# Designing a minibinder against DNA polymerase III subunit chi

The target, DNA polymerase III subunit chi from Aliidiomarina: MARAPEVTFYLLSQADEQAWLAQVCTLVTSQFSQRRKVAIRARSQEQAESIDELLWQQPTDRFIPHNLLGEGPAGGAPVVIGWDQPAEAFGYGRQVVINLANDSAPFLRGTQHIIDFVPAQDADKELARERFRNYRRSGANIETVPLQQD

The starting binder, 71 residues long: SLIEEIAAALKEEVAEKAEGKSPKERYKIAAKIFREMRKELRAAGASPEQIREFVSIRQDYMKELFKAIKQ

Folding the sequences together gives this model.
């Protein structure tokens, strides 16, 4: 019987997308440094493209191969970024899923950890509460962590 | 291929604009130039195969430039 992944919700203090995406790049870097394959679910194509370009510039001390879904090699890069593709498009073996999307991240085969966010805006908080309930109903162990944005 | 020719021209542009600049500055210049060309290829209707080829070349090239920063 497959276990549900661990889920971490980072509490965002400000409605600043630029700061949010910079923190996403920091989280990607941490997971890549642990030799984990990462899938990122963005809210939109525009957001996915923004993350894709930011990862060329951050981190400055590490090179992280990455691509948008459908633009990379057949075996996939260590980091892949999608927005509205179905779960199957991410393939298998993504140990970490970073979810910026409004709906719950699917439990992909091989995923050990889902990273999600509670945005500062009230409407987005309502959607995050729904995701929290979905993960809990599915049996995930959920941790909530404050995230400082500067 | 056409993508290879485009990428070669971009690498020449990077070399020209980064003349006399640090490896970190060269990396930033290359990132900007390749970003803009990817946008242009998408806007011009480049096929998914062409985009994948461009992205592959970009990754290999950017990895080489990054190695120079690590010295």
């Amino acid at each position: 019987m497959a276990r549900a992944p661990e889920v971490t919700f980072y509490l965002l203090s400000q409605a600043d997308e630029q700061a949010w995406l910079a923190q996403v790049c920091t989280l990607v870097t941490s997971q890549f440094s642990q030799r984990r394959k990462v899938a990122i679910r963005a809210r939109s194509q525009e957001q996915a493209e923004s993350i894709d370009e930011l990862l060329w510039q951050q981190p400055t001390d590490r090179f992280i191969p990455h691509n948008l879904l459908g633009e990379g090699p057949a075996g996939g890069a260590p980091v892949v970024i999608g927005w509205d593709q179905p779960a199957e498009a991410f393939g298998y073996g993504r140990q970490v899923v970073i979810n910026l999307a409004n709906d719950s991240a699917p439990f992909l085969r091989g995923t050990q950890h889902i990273i999600d966010f509670v945005p500062a805006q009230d409407a987005d908080k309502e959607l995050a509460r729904e995701r929290f309930r979905n993960y809990r109903r599915s049996g995930a162990n959920i941790e909530t962590v404050p995230l400082q944005q500067d | 291929s056409l993508i290879e020719e485009i990428a070669a021209a971009l690498k020449e542009e990077v070399a020209e604009k980064a003349e006399g600049k640090s490896p970190k500055e060269r990396y930033k210049i290359a990132a900007k130039i390749f970003r803009e060309m990817r946008k242009e290829l998408r806007a011009a209707g480049a096929s998914p195969e062409q985009i994948r080829e461009f992205v592959s070349i970009r990754q290999d090239y950017m990895k080489e430039l990054f190695k120079a920063i690590k010295q």

The target site combines acidic residues (Glu49, Asp52, Glu53, Glu71) with Trp56 and a loop running through Thr60, Asp61, Arg62 and Phe63. The binder meets it with its second and third helices. All structures and binding changes here are computed by a model, and none is measured.

## Trial 1: Ala30Gly

What does removing a methyl group from helix 2 do?

Prediction: binding is essentially unchanged. Neither residue makes steady contact with the target, which probably explains the indifference. The starting design remains the current lead.

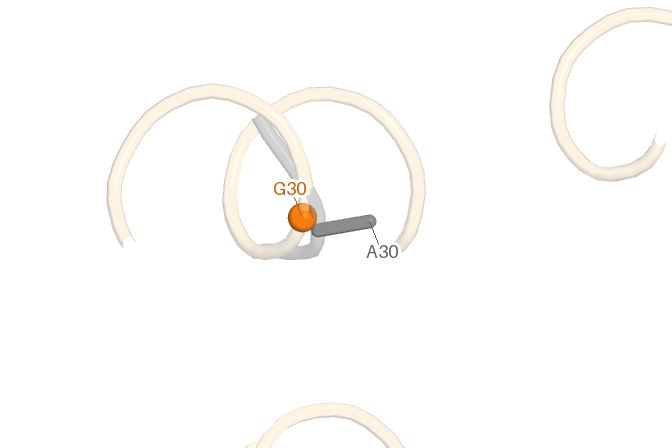
Ala30Gly, with no target residue close enough to draw; close-ups show old side chains gray, new ones orange and target residues blue. Throughout, dashed lines are the polar contacts of just the one model drawn; a bond that most other predictions lack is treated as absent in the text.

## Trial 2: Phe66Leu

How does leucine fare in place of this helix 3 ring?

Prediction: binding is reduced. Phe66 lies against the target loop from Thr60 to Phe63, whereas the leucine variant cannot be placed reliably. Hydrophobicity alone may be insufficient here.

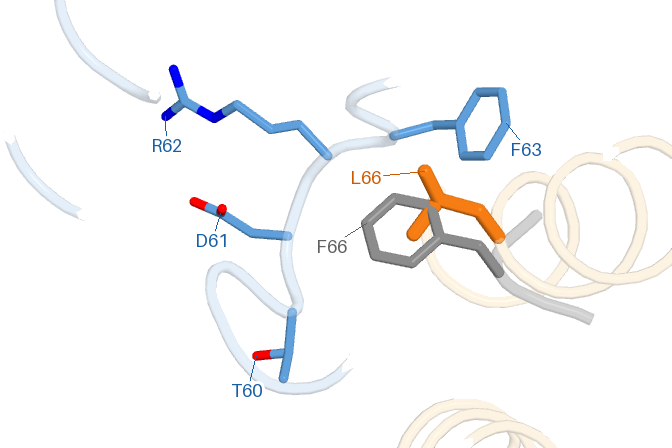
Phe66Leu beside target Thr60, Asp61, Arg62 and Phe63.

## Trial 3: Tyr27Arg, Val55Ile, Met62Val

What follows from swaps across both helices?

Prediction: reduced binding. In the current lead, Tyr27 hydrogen-bonds to target Trp56's backbone, Met62 rests on target Trp56 and Phe63, and Val55 grazes target Asn67 and Glu71. The variant's placement is too uncertain to interpret.

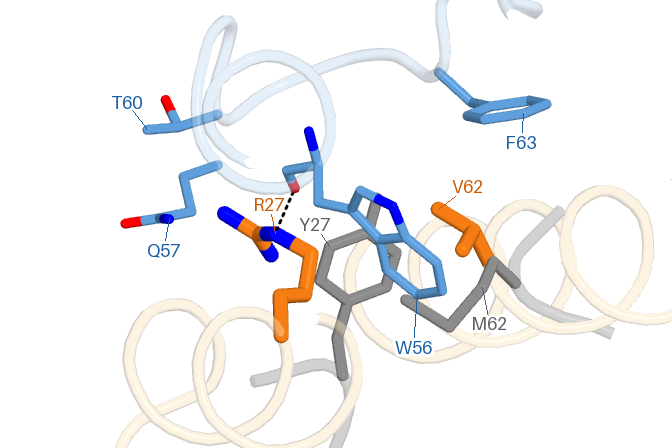
Met62Val and Tyr27Arg near target Trp56, Gln57, Thr60 and Phe63.

## Trial 4: Arg58Trp, Gln59Leu, Lys63Glu

How does helix 3 take these changes?

Prediction: the trio reduces binding. Arg58 pairs with target Glu53 and leans on Trp56; tryptophan makes no steady contact. Leu59 still meets target Trp56 but loses glutamine's hydrogen bond to the target's His66 backbone. Glu63, like lysine, touches target Phe63. Blame cannot be apportioned.

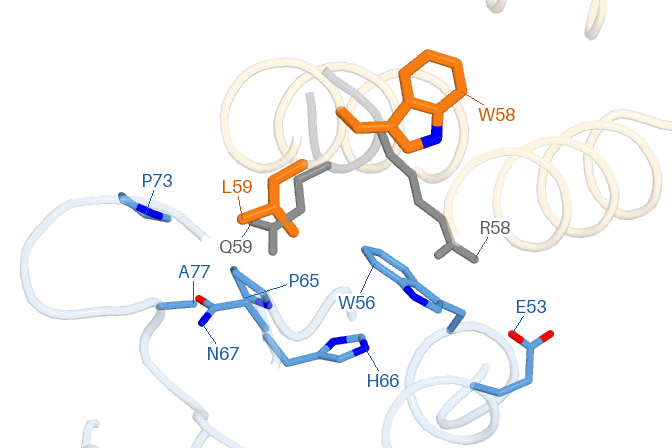
Gln59Leu and Arg58Trp near target Glu53, Trp56, Pro65 and His66.

## Trial 5: Arg58Glu

What if this charge is reversed?

Prediction: binding is reduced. The salt bridge to target Glu53 disappears, and glutamate only brushes target Trp56. An acid probably sits poorly beside this acidic patch.

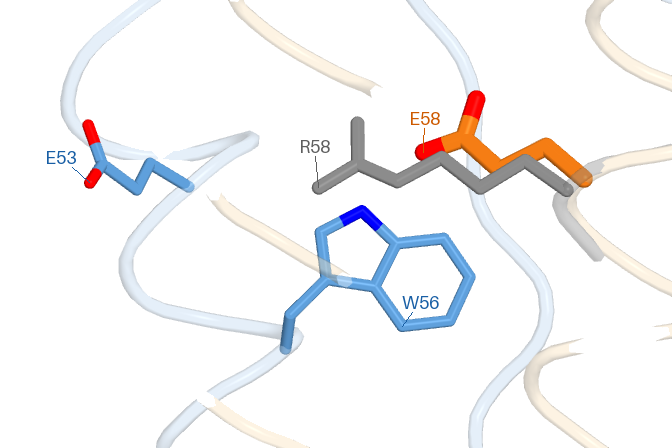
Arg58Glu beside target Glu53 and Trp56.

## Trial 6: Arg38Met, Arg58Met, Phe66His

What happens with methionines for arginines, plus a polar ring?

Prediction: binding comes out reduced. The methionines forfeit salt bridges to target Glu71 and Glu53. Binder His66 hydrogen-bonds to target Arg62's backbone but covers less of the loop. Any of these losses could contribute.

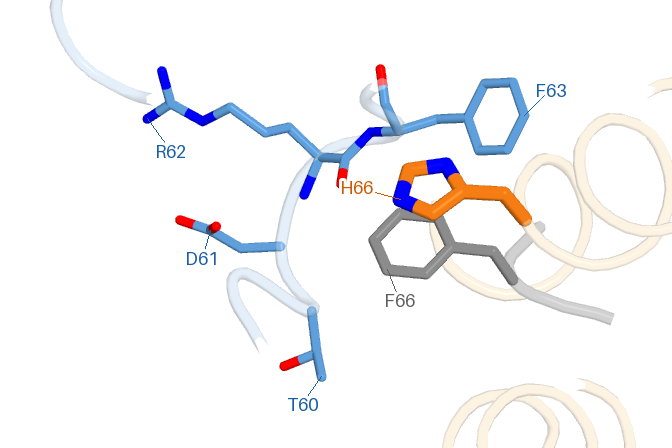
Phe66His beside target Thr60, Asp61, Arg62 and Phe63.

## Trial 7: Ile51Val

Does one carbon matter at this helix 3 position?

Prediction: binding stays about level. Valine nestles against target Glu71 as isoleucine does, so the extra carbon seems dispensable. The swap is not kept.

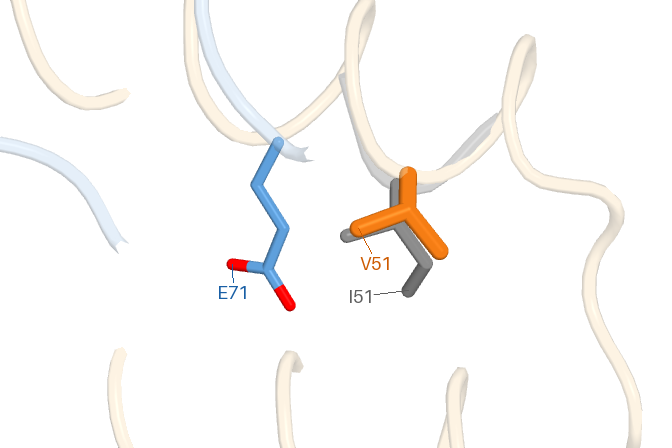
Ile51Val beside target Glu71.

## Trial 8: Arg38Lys, Gln59Leu, Phe66His

How do lysine, leucine and histidine fare together?

Prediction: they reduce binding. Lys38 keeps the bridge to target Glu71 and adds Asp52, while Leu59 reaches target Pro65 and Pro73. However, binder His66 misses target Thr60, and binder Tyr27, Arg58 and position 59 lose their polar links. New contacts do not guarantee a net gain.

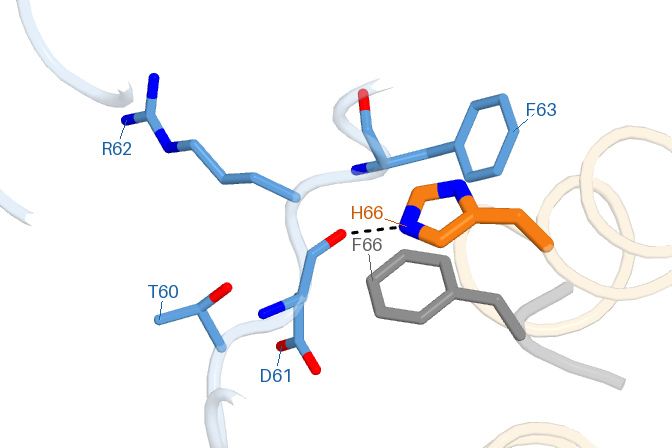
Phe66His against the target loop from Thr60 to Phe63.

## Trial 9: Phe66Asn

What about a small amide here?

Prediction: binding is reduced. Asparagine touches target Arg62 and Phe63 and hydrogen-bonds to the latter's backbone, but leaves Thr60 and Asp61. That bond apparently cannot replace a broad aromatic face.

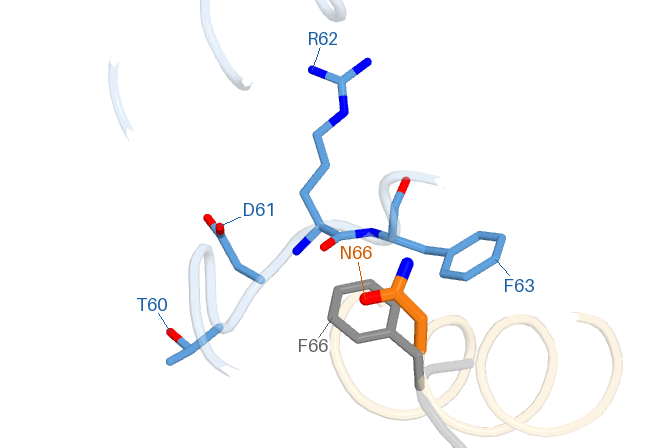
Phe66Asn beside target Thr60, Asp61, Arg62 and Phe63.

## Trial 10: Arg42Lys, Arg58Met, Lys70Leu

What comes of replacing these basic residues?

Prediction: little change in binding. Lys42 keeps the bridge to target Glu71 but drops Glu49, Met58 has no steady partner, and position 70 still skims target Asp61. Binder Tyr27, Ala31 and Phe34 now press on target Trp56, perhaps compensating. The starting design stays the current lead.

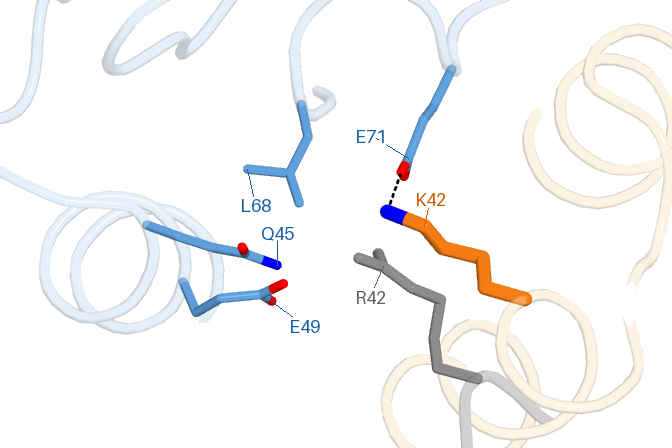
Arg42Lys near target Gln45, Glu49, Leu68 and Glu71.

## Trial 11: Arg38His

How does histidine fare at this helix 2 position?

Prediction: binding is improved. A hydrogen bond replaces the salt bridge to target Glu71, and binder Arg42, one turn away, gains a bridge to target Asp52. The shorter, mostly neutral histidine may give Arg42 room and ease repulsion between them. This becomes the current lead.

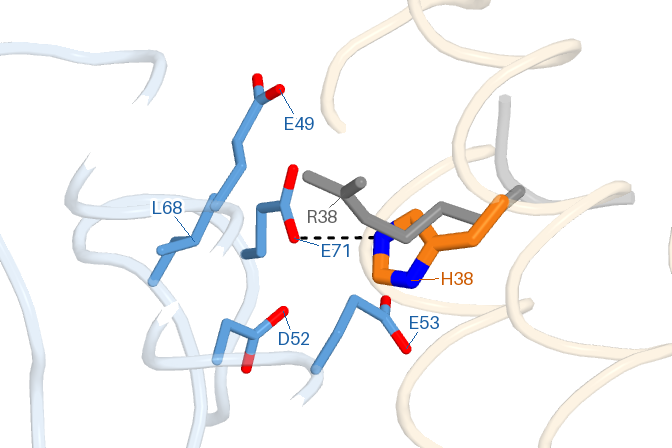
Arg38His among target Glu49, Asp52, Glu53 and Glu71.

## Trial 12: Lys32Glu, Arg42Lys, Met62Gln

With His38 in place, what do these swaps do?

Prediction: binding is about the same. Position 32 has no steady contact either way. Lys42 bridges to target Glu49 and Glu71 but misses Asp52, and Gln62 keeps target Trp56 but loses Phe63. The contacts do not explain why these losses are tolerated. Nothing is carried forward.

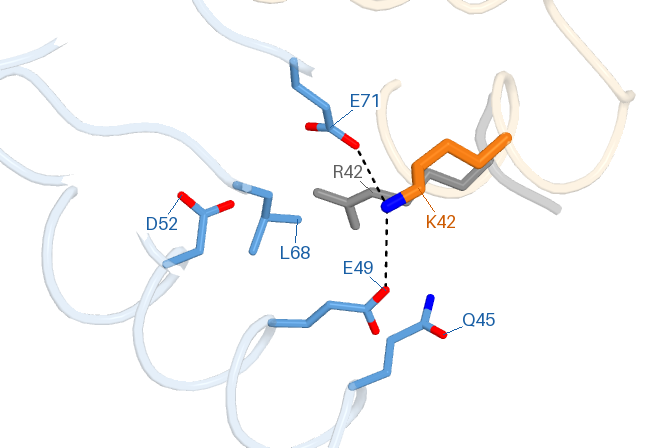
Arg42Lys near target Glu49, Asp52 and Glu71.

## Trial 13: Met62Ile, Phe66Ile, Lys70His

What do isoleucines and a histidine do along helix 3?

Prediction: binding is greatly reduced. Ile62 retains methionine's partners and His70 settles against target Asp61, but Ile66 loses target Thr60 and Asp61. Binder Arg42 also loses its bridge to target Glu49. The missing ring is a plausible cause, though not an isolated one.

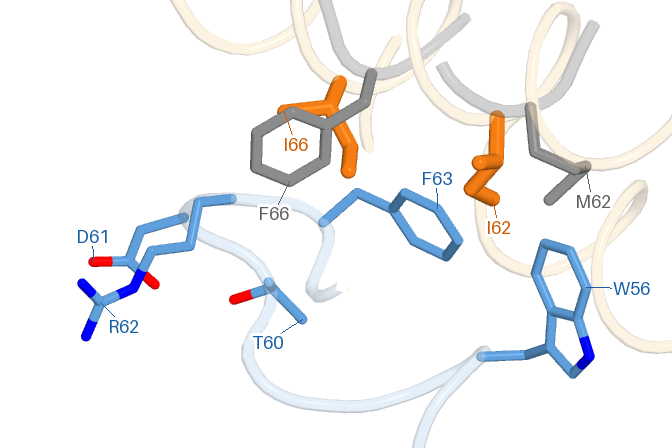
Phe66Ile and Met62Ile near target Trp56 and the Thr60 to Phe63 loop.

## Trial 14: Arg35Leu

What if this helix 2 arginine turns hydrophobic?

Prediction: reduced binding. Leucine touches target Glu53 as arginine does, but binder Lys39 displaces Arg58 as that acid's salt-bridge partner, and binder Tyr27 loses its hydrogen bond. Arg35 may help maintain the surrounding polar network.

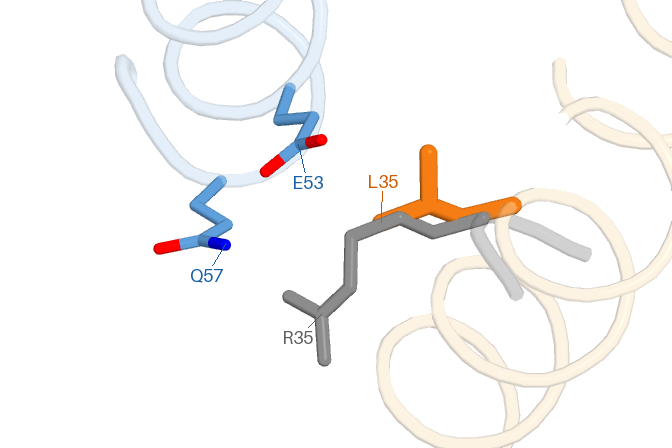
Arg35Leu beside target Glu53 and Gln57.

## Trial 15: Arg58Met

How does this methionine fare alone?

Prediction: it reduces binding. Methionine still meets target Trp56 but cannot pair with Glu53. Binder Tyr27 loses its hydrogen bond, and Arg42 its bridge to target Asp52. Arginine's charge appears useful, although trial 10 suggests its loss can be offset.

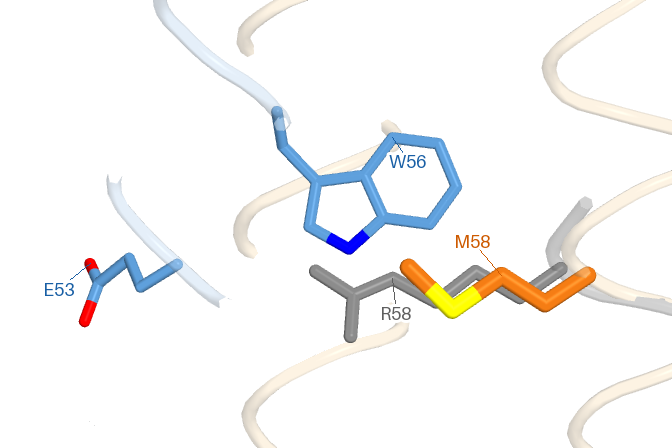
Arg58Met beside target Glu53 and Trp56.

## Trial 16: Ala31Val, Gln59Leu, Lys63Glu

What happens when a helix 2 valine joins these helix 3 swaps?

Prediction: binding is improved. Val31 reaches target Trp56 and Gln57, where alanine has no steady contact. Leu59 trades a backbone hydrogen bond for contact with target Pro65 while keeping Trp56, and Glu63 stays against target Phe63. Fuller nonpolar packing around Trp56 may outweigh binder Arg42's lost bridge to target Glu49, but no swap earns individual credit. All three enter the current lead.

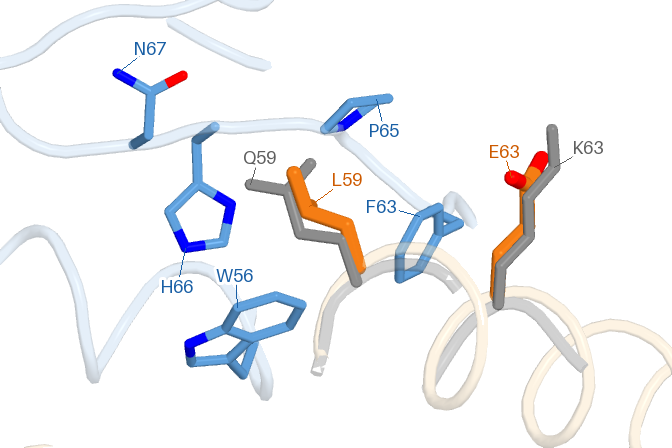
Gln59Leu and Lys63Glu near target Trp56, Phe63, Pro65 and His66.

## Trial 17: Arg35Leu, Arg58Met, Phe66His

How do these swaps fare on the updated design?

Prediction: binding is reduced. Leu35 extends from target Glu53 to Trp56 and Gln57, but Met58 makes no steady contact and binder His66 gives up target Thr60 and Asp61. Binder Tyr27's hydrogen bond also goes. The losses probably outweigh the added packing.

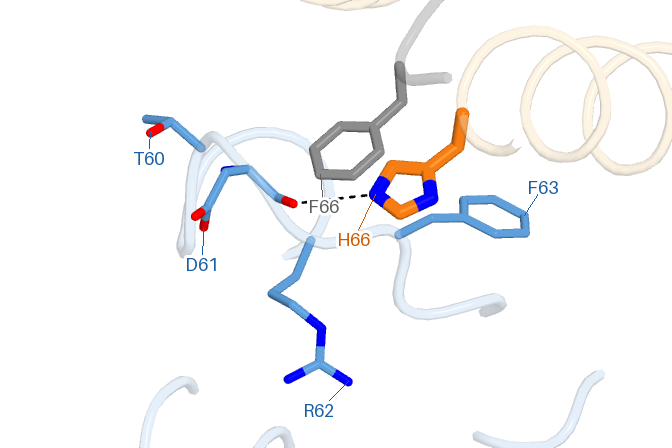
Phe66His beside target Thr60, Asp61, Arg62 and Phe63.

## The resulting design

The best design comes from trial 16 and carries Ala31Val, Arg38His, Gln59Leu and Lys63Glu. Its interface is confidently modelled, and its predicted binding is greatly improved over the start.

Its sequence: SLIEEIAAALKEEVAEKAEGKSPKERYKIAVKIFREMHKELRAAGASPEQIREFVSIRLDYMEELFKAIKQ

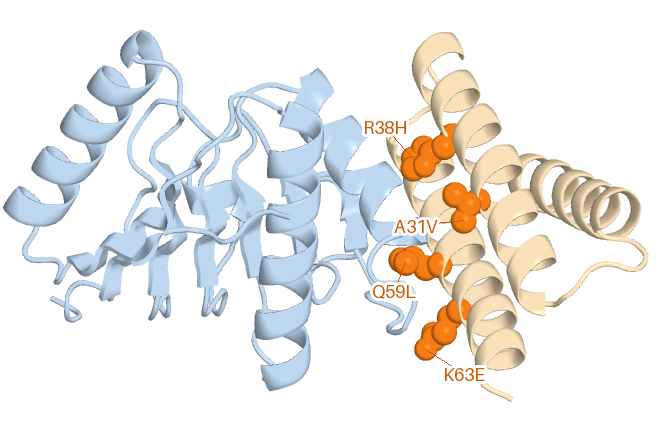
The final complex, with the target pale blue, the binder pale orange and side chains that differ from the start as orange spheres.

## What this target wants

The predictions favor a broad, nonpolar ring at binder position 66, covering the target loop from Thr60 to Phe63. Every variant lacking Phe66 has reduced predicted binding.

Around target Trp56, they favor packing by binder Val31, Leu59 and Met62, with Tyr27 bonding to its backbone. Val31 and Leu59 are supported only as a group with Glu63.

At the acidic patch, they favor binder Arg58 and Arg35 facing target Glu53, and His38 with a basic residue at 42 facing target Glu71. More positive charge is not always better, since histidine outperforms arginine at 38. Binder position 51 accepts isoleucine or valine.

The predictions argue against an acid at 58, hydrophobic replacements for Arg35 or Arg58, and trading Phe66's coverage for a hydrogen bond.